User: The target is a response regulator from the Terrabacteria group, possibly just one domain of it.

Target sequence: MKSGDFAGVPRGRSVALVSDDLMFASQLQAAMRRARGSFALVVGDAVPQVTTLFVDLNTDPARRLELVATLRTQRPFLEIIGFCHHADRELRRRALALGATRVVNNGALQRVALRLAGVQIGETS

Starting nanobody, numbered sequentially along the chain: EVQLVESGGGLVQTGDSLRLSCAASGSDFPFIIMAWFRQAPGKQRELVARVDDGLNTKYADFAKVRFTISRDTAKQTVYLQMSSLRPEDTAVYYCAVVVLELLYWGQGTQVTVSS

This is the structural model for those sequences.
């Protein structure tokens, strides 16, 4: 009795990125393609419906913090992952207070993104 | 399928100018961003300049004075005018475009600046 939920249709992870860093965008896009998920690079303020949003706080932090706050109000369950330099402790605290799910250091970003896309670093070794 | 065709690279001498071109095709939708990146031997690929569909530009610090990005929207072609070239500008230059929220890369064109 219970196998009535959606007939087991899998749900791929959908990820969007707010960043001017086209190199990271390229890496995340490739990771999501490998994972058969979806990726969207956000150029303006219109964030598509996704399960996970990455927000680059290294640039334009005031505007991007406002975006975090607005999105948290509109989407209570959206996973919002901010990223910034490890020394920016106040920026991390503000992002969390405004509704980011977590904030990661720039140095950990690629590893976090790959794990969310379902790719384990070194899992083929 | 989005395709990017870069041209205009080559061997030049210090002080020369060079114009790179990249023609983008394969989409019925606007290319929101068109950009140039470069990768020197032993270094990571880095942004040189980008231009959006409203013609707003952004340059890396090393490029602000000597390089100019422009685009021809009717031809969906992006250009990089490089002036006063130096040996440290030697790199493979890559075209990149954003369309439908996805990023695409060209195969690159070599620029070599001799002393």
């Amino acid at each position: 009795m219970k196998s009535g939920d959606f007939a087991g249709v899998p749900r791929g992870r959908s990820v969007a990125l707010v960043s001017d860093d086209l190199m990271f965008a390229s890496q995340l896009q490739a990771a999501m393609r490998r994972a058969r998920g979806s990726f969207a690079l956000v150029v303006g303020d219109a964030v598509p419906q996704v399960t996970t949003l990455f927000v680059d706080l290294n640039t334009d932090p005031a505007r991007r913090l406002e975006l975090v706050a607005t999105l948290r109000t509109q989407r209570p369950f959206l996973e919002i992952i901010g990223f910034c330099h490890h020394a920016d402790r106040e920026l991390r605290r503000r992002a969390l207070a405004l509704g980011a799910t977590r904030v990661v250091n720039n140095g950990a970003l690629q590893r976090v993104a790959l794990r969310l896309a379902g790719v384990q670093i070194g899992e083929t070794s | 399928e989005v395709q990017l065709v870069e041209s205009g690279g080559g061997l030049v001498q210090t002080g020369d100018s060079l114009r790179l071109s990249c023609a983008a095709s394969g989409s019925d939708f606007p290319f929101i961003i068109m950009a140039w990146f470069r990768q020197a031997p032993g270094k990571q690929r880095e942004l040189v300049a980008r231009v959006d569909d409203g013609l707003n530009t952004k340059y890396a610090d090393f490029a602000k004075v000597r390089f100019t990005i422009s685009r021809d929207t009717a031809k969906q072609t992006v250009y990089l005018q490089m002036s006063s070239l130096r040996p440290e500008d030697t790199a493979v230059y890559y075209c990149a475009v954003v369309v439908l929220e996805l990023l695409y890369w060209g195969q690159g064109t070599q620029v070599t600046v001799s002393s």

All structures and binding outcomes here are computed from models of the complex, not measured.

Do I to E at position 32, D to N at position 53 and K to N at position 58 together make this a better binder?

Reply: Yes, the predictions say they do. Binder position 32, in CDR1, rests against target V43 with either side chain. In CDR2, position 53 makes no lasting contact before or after, and N58 gives up the faint touch K58 has with target D20. These contacts don't explain the gain, and no single edit can be credited. The variant becomes the template, the best design so far, on which further edits are made.

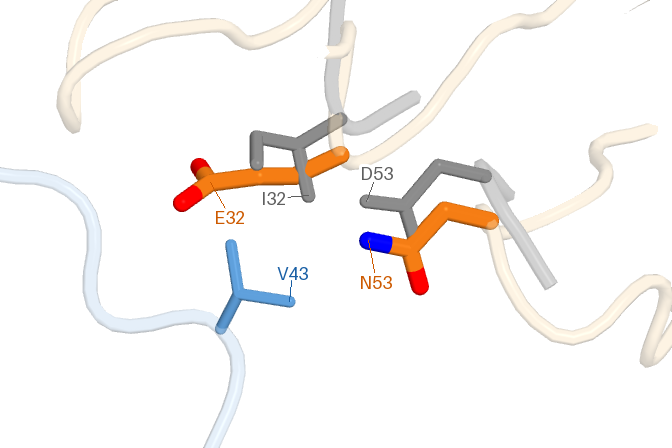
I to E at position 32 and D to N at position 53 near target V43, with old side chains gray, new ones orange and target residues blue. Dashes in these pictures mark polar contacts in a single prediction; a bond that most other predictions lack is treated as absent in the text.

User: Is L to Y at position 103 favourable or unfavourable for binding?

Reply: Strongly unfavourable, by prediction. Binder L103, in CDR3, lies against L22 and S26 of a target helix, and its backbone hydrogen-bonds to target Q29. With tyrosine, the model finds no reliable binding arrangement, so new contacts can't be described. The ring may be too bulky here. L103 stays.

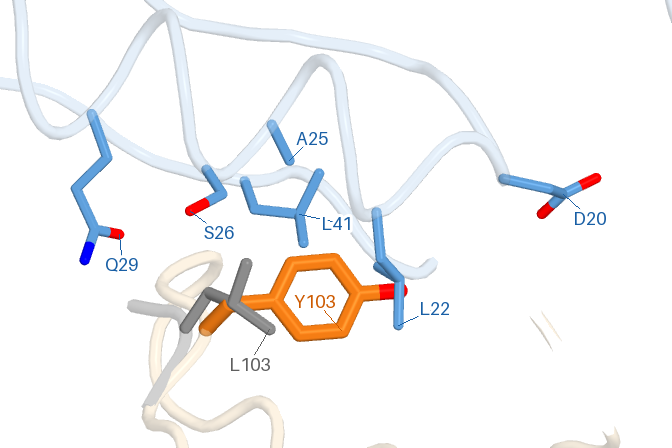
L to Y at position 103, overlaid on the template's pose, near target L22, A25, S26 and Q29.

User: Could R to Y at position 50 cost the binder some of its grip?

Reply: Yes, the predicted grip loosens greatly. Binder R50, in CDR2, lies against target D20, forms a salt bridge with it and hydrogen-bonds to its backbone. The tyrosine variant has no dependable pose, plausibly because a neutral ring can't replace that charge pairing. The template keeps R50.

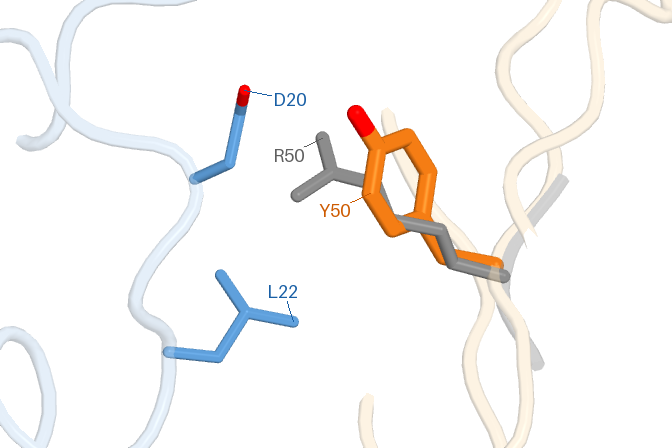
R to Y at position 50, with target D20 and L22.

User: Does binding get worse or better with E to H at position 101?

Reply: Better, most likely, in the models. Binder E101, in CDR3, touches A40 and L41 on a target strand and pairs with L41 backbone to backbone. Histidine keeps the pairing and the A40 contact, and trades packing on L41 for another hydrogen bond to its backbone. That bond may help, as may removing a negative charge beside nonpolar residues. H101 enters the template.

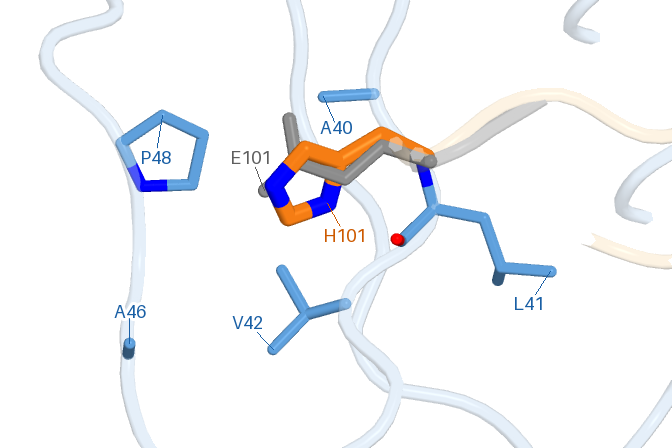
E to H at position 101, with target A40, L41, V42, A46 and P48.

User: Does H to V at position 101 reduce affinity?

Reply: Yes, computed affinity falls sharply. Valine still touches target A40 and keeps the backbone pairing with L41, but the additional hydrogen bond disappears. A short nonpolar side chain apparently can't stand in for the polar ring, so H101 remains.

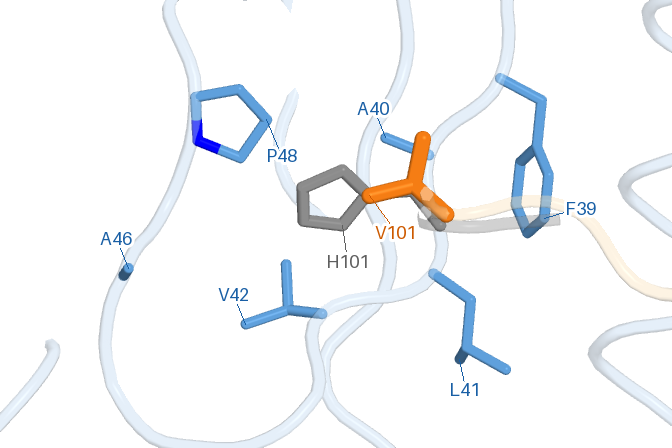
H to V at position 101, with target F39, A40, L41 and V42.

User: With H101 in place, does L to Y at position 103 make a better binder?

Reply: No, it is predicted to make a much worse one. In this template, binder L103 contacts target S26 and hydrogen-bonds through its backbone to Q29. Tyrosine again leaves the pose uncertain, so histidine at 101 does not seem to make it any easier to accommodate. The edit is dropped.

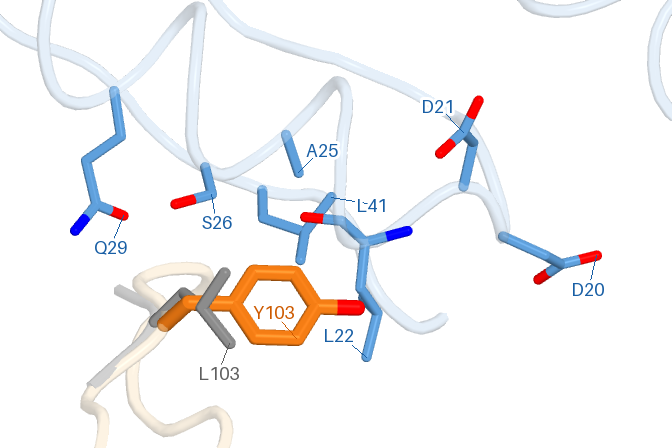
L to Y at position 103, superimposed on the template's pose, near target L22, A25, S26 and Q29.

User: Is H to L at position 101 favourable or unfavourable?

Reply: Very unfavourable in the models. Leucine keeps the A40 contact and backbone pairing and adds packing against target L41, but loses histidine's extra hydrogen bond. Elsewhere, binder R50 loses its bond to the backbone of target D20. Hydrophobic contact alone seems a poor exchange, and the template keeps histidine.

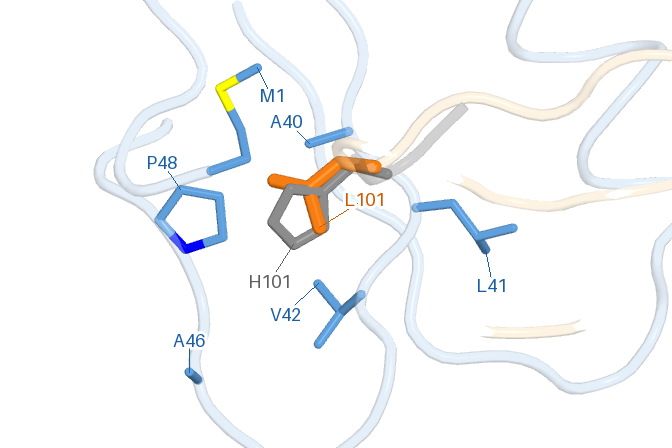
H to L at position 101, with target A40, L41, V42, A46 and P48.

User: Could H to Y at position 101 weaken the grip?

Reply: No, the modelled grip tightens. Tyrosine retains the backbone pairing with target L41 and, where histidine packs only against A40, spreads across A40, L41, V42 and P48. The extra hydrogen bond to L41 gives way to one with the backbone of target A46, and binder V98 gains contact with target V43. A broad ring with a hydroxyl at its tip probably suits this nonpolar patch edged by an accessible backbone. Y101 is carried forward.

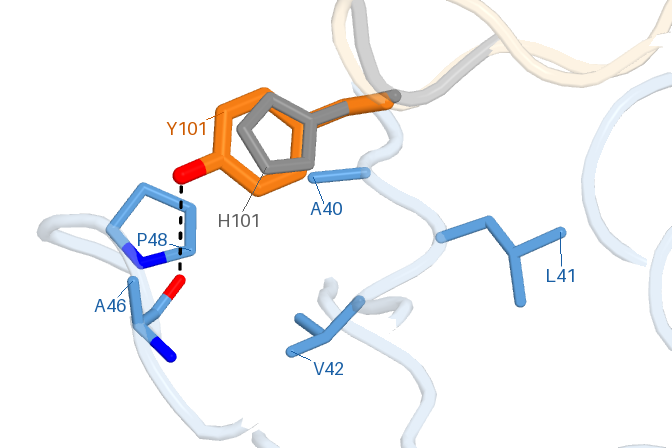
H to Y at position 101, with target A40, L41, V42, A46 and P48.

User: Does binding get worse or better with F to S at position 29, Y to Q at position 101 and L to Q at position 102 together?

Reply: Most likely neither, going by the prediction. Binder position 29, in CDR1, has no stable contact either way. Q101 keeps target A40 and L41 but loses V42, P48 and the bond to A46, while binder V98 leaves target V43. Next door, Q102 swaps leucine's contact with target Q29 for a hydrogen bond to the backbone of target F39. Losses and gains may cancel, though this variant can't separate them. The template is unchanged.

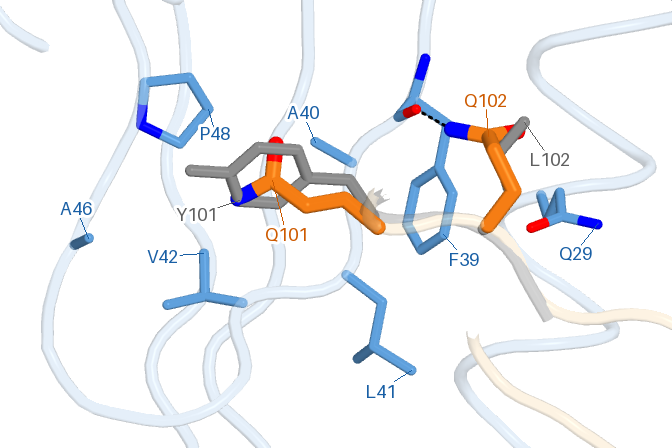
Y to Q at position 101 and L to Q at position 102, with target Q29, F39, A40, L41, V42 and P48.

User: Does T to A at position 57 reduce affinity?

Reply: No, predicted affinity seems steady. Neither threonine nor alanine at this CDR2 position makes lasting contact with the target, which probably explains the indifference. T57 is retained.

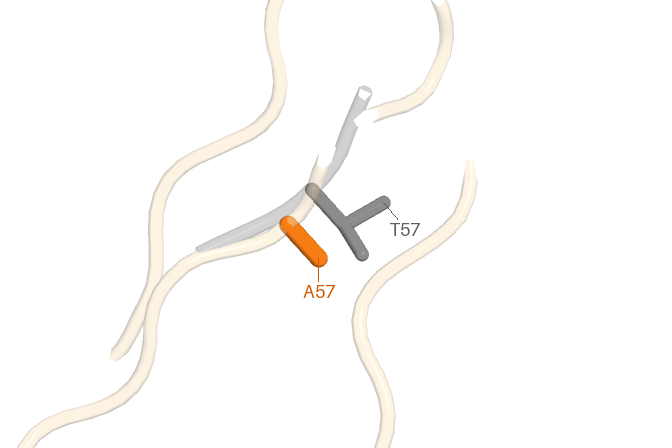
T to A at position 57, with no target residue near enough to draw.

User: Does L to I at position 102 improve the binder?

Reply: No, it comes out about the same in the models. Binder L102 leans on target Q29, whereas isoleucine only grazes it. That contact appears to contribute little, and the template keeps leucine.

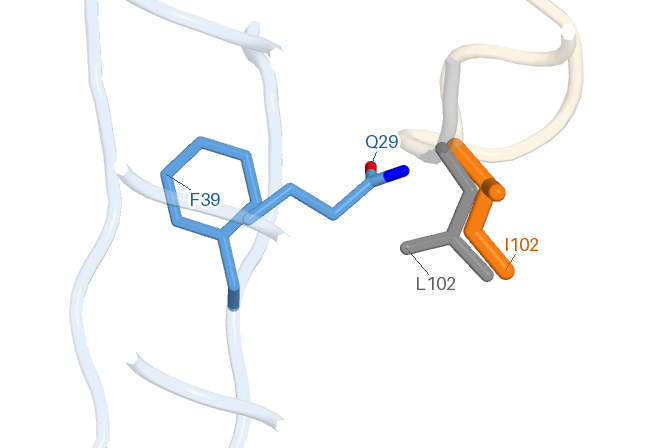
L to I at position 102, with target Q29 and F39.

User: Is Y to A at position 101 favourable or unfavourable?

Reply: It is computed to be highly unfavourable. Alanine preserves only the contact with target A40 and the backbone pairing with L41. Packing against L41, V42 and P48 goes, along with the bond to A46 and binder V98's contact with target V43. Since the pairing survives, the result suggests that the tyrosine side chain itself contributes a great deal. Y101 stays.

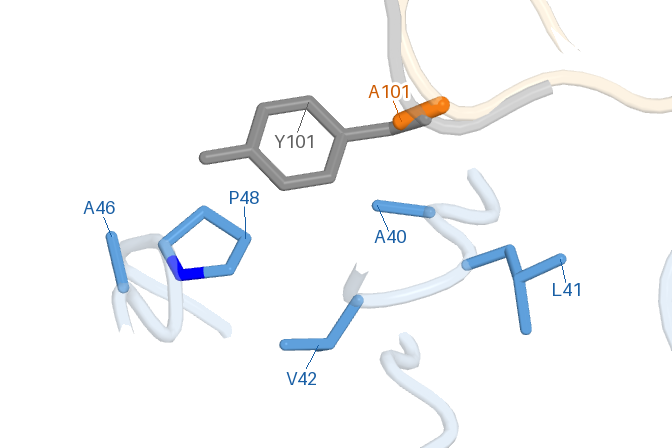
Y to A at position 101, with target A40, L41, V42, A46 and P48.

User: Could I to F at position 33 cost some grip?

Reply: Yes, the grip is expected to loosen considerably. Binder I33, in CDR1, sits against target V43. Phenylalanine keeps that contact and also reaches target L22, so the contacts don't account for the loss. The larger ring may crowd the interface, but that is conjecture. I33 is kept.

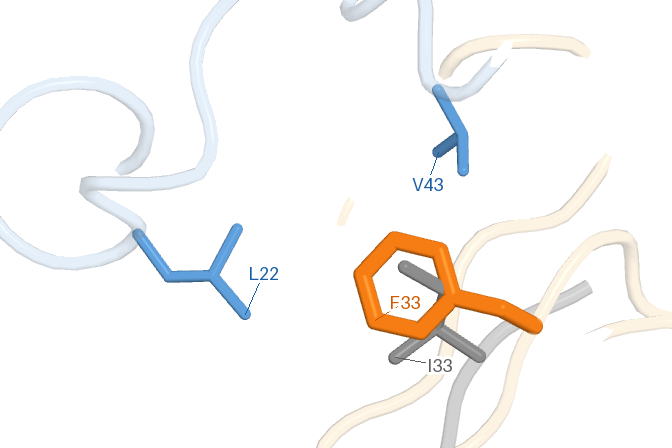
I to F at position 33, with target L22 and V43.

User: Does binding get worse or better with L to D at position 103?

Reply: Much worse, the predictions suggest. Binder L103 now nestles against target L22, A25 and S26, with its backbone bonded to Q29. With aspartate, no trustworthy pose emerges. Burying a charge against this largely nonpolar part of the helix is probably costly, and leucine remains.

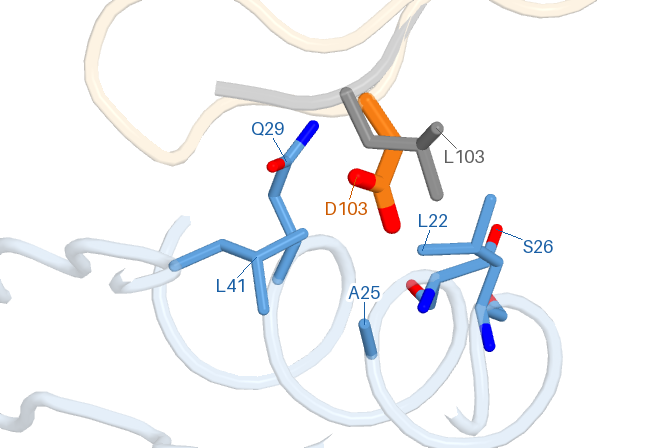
L to D at position 103, overlaid on the template's pose, with target L22, A25, S26, Q29 and L41.

User: Do E to I at position 32, N to K at position 58 and Y to E at position 101 together reduce affinity?

Reply: Yes, modelled affinity drops steeply. All three restore starting residues. Binder position 32 still touches target V43, and position 58 makes no stable contact. E101 holds on to target A40 and L41 but loses V42, P48 and the A46 bond, and binder V98 parts from V43. The lost contacts point toward position 101, though the other edits may share responsibility. None is adopted.

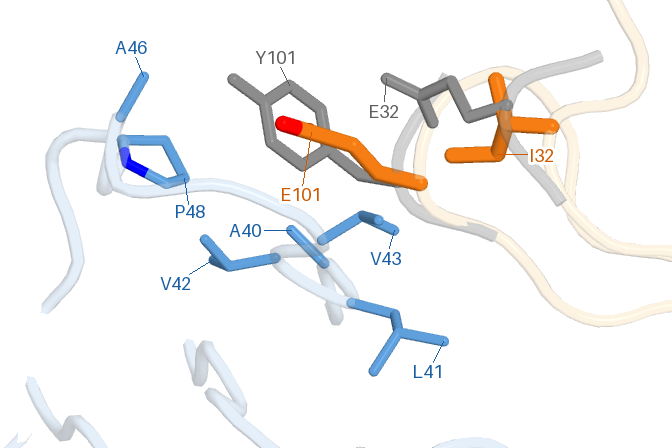
Y to E at position 101 and E to I at position 32, with target A40, L41, V42, V43, A46 and P48.

User: Does Y to Q at position 101, on its own, make a better binder?

Reply: No, a worse one by prediction. Glutamine maintains the contacts with target A40 and L41 and the backbone pairing, but misses V42, P48 and the A46 bond. Binder V98 again loses V43. This hints that the edits at binder positions 29 and 102, one or both, offset the loss in the earlier combination. The template keeps Y101.

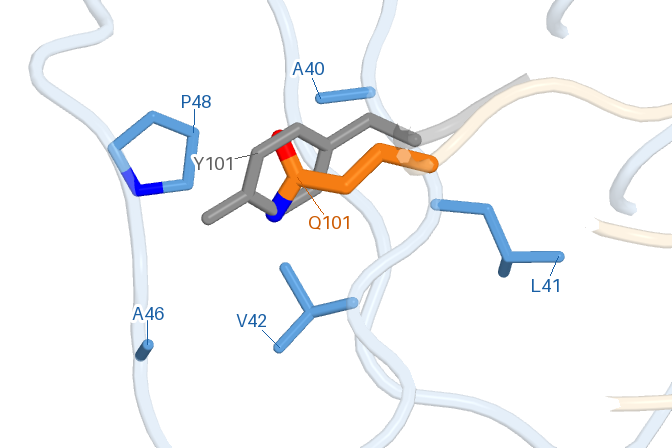
Y to Q at position 101, with target A40, L41, V42, A46 and P48.

User: Is L to S at position 103 favourable or unfavourable?

Reply: Strongly unfavourable, as modelled. Serine is too small to reproduce leucine's packing against target L22, A25 and S26, and the variant has no convincing pose. With tyrosine and aspartate also faring badly, the site seems to select for both size and nonpolar character. L103 stays.

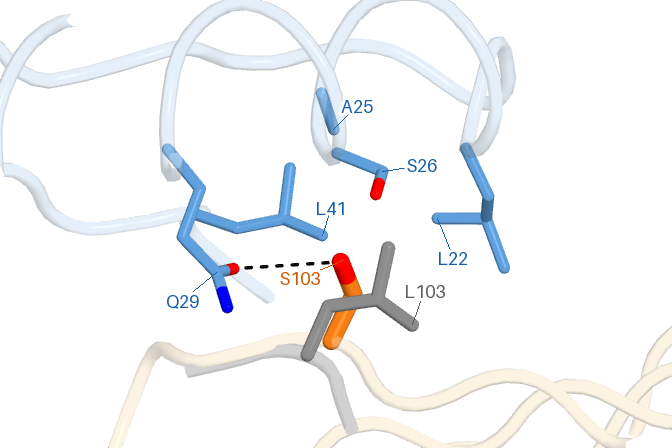
L to S at position 103, placed on the template's pose, with target L22, A25, S26, Q29 and L41.

User: Which design is best overall, and what does this target want from a binder?

Reply: The best is the current template: EVQLVESGGGLVQTGDSLRLSCAASGSDFPFEIMAWFRQAPGKQRELVARVDNGLNTNYADFAKVRFTISRDTAKQTVYLQMSSLRPEDTAVYYCAVVVLYLLYWGQGTQVTVSS

It carries I to E at position 32, D to N at position 53, K to N at position 58 and E to Y at position 101. It is predicted to bind far better than the starting design, with a confidently modelled interface.

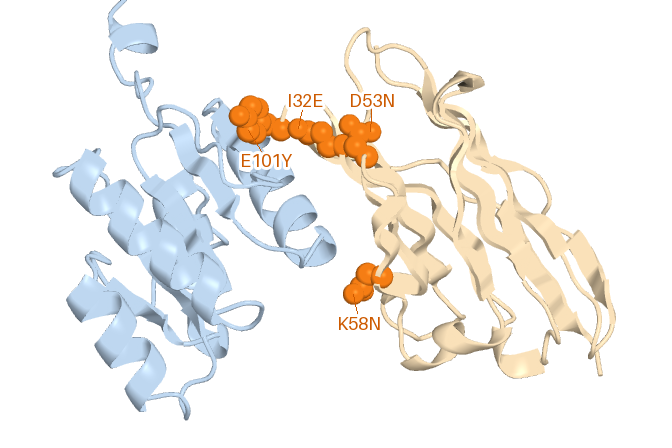
The final complex, with the target pale blue, the binder pale orange and side chains differing from the start as orange spheres.

The predictions favour three anchors. Binder position 101 does best with a ring that can also hydrogen-bond, above all tyrosine, which covers target A40, L41, V42 and P48 and bonds to the backbone of A46. Position 103 favours leucine against the target helix, and position 50 favours arginine paired with target D20.

Around these, binder E32, I33 and V98 meet target V43. Framework residues F37, R45 and W105 cover target M23, with W105 also hydrogen-bonding to S26, though no variant tests those three. Positions 57 and 102 look more forgiving.

The predictions argue against small or purely aliphatic side chains at 101, bulky, charged or small polar ones at 103, tyrosine at 50 and phenylalanine at 33, where extra contact comes with weaker computed binding.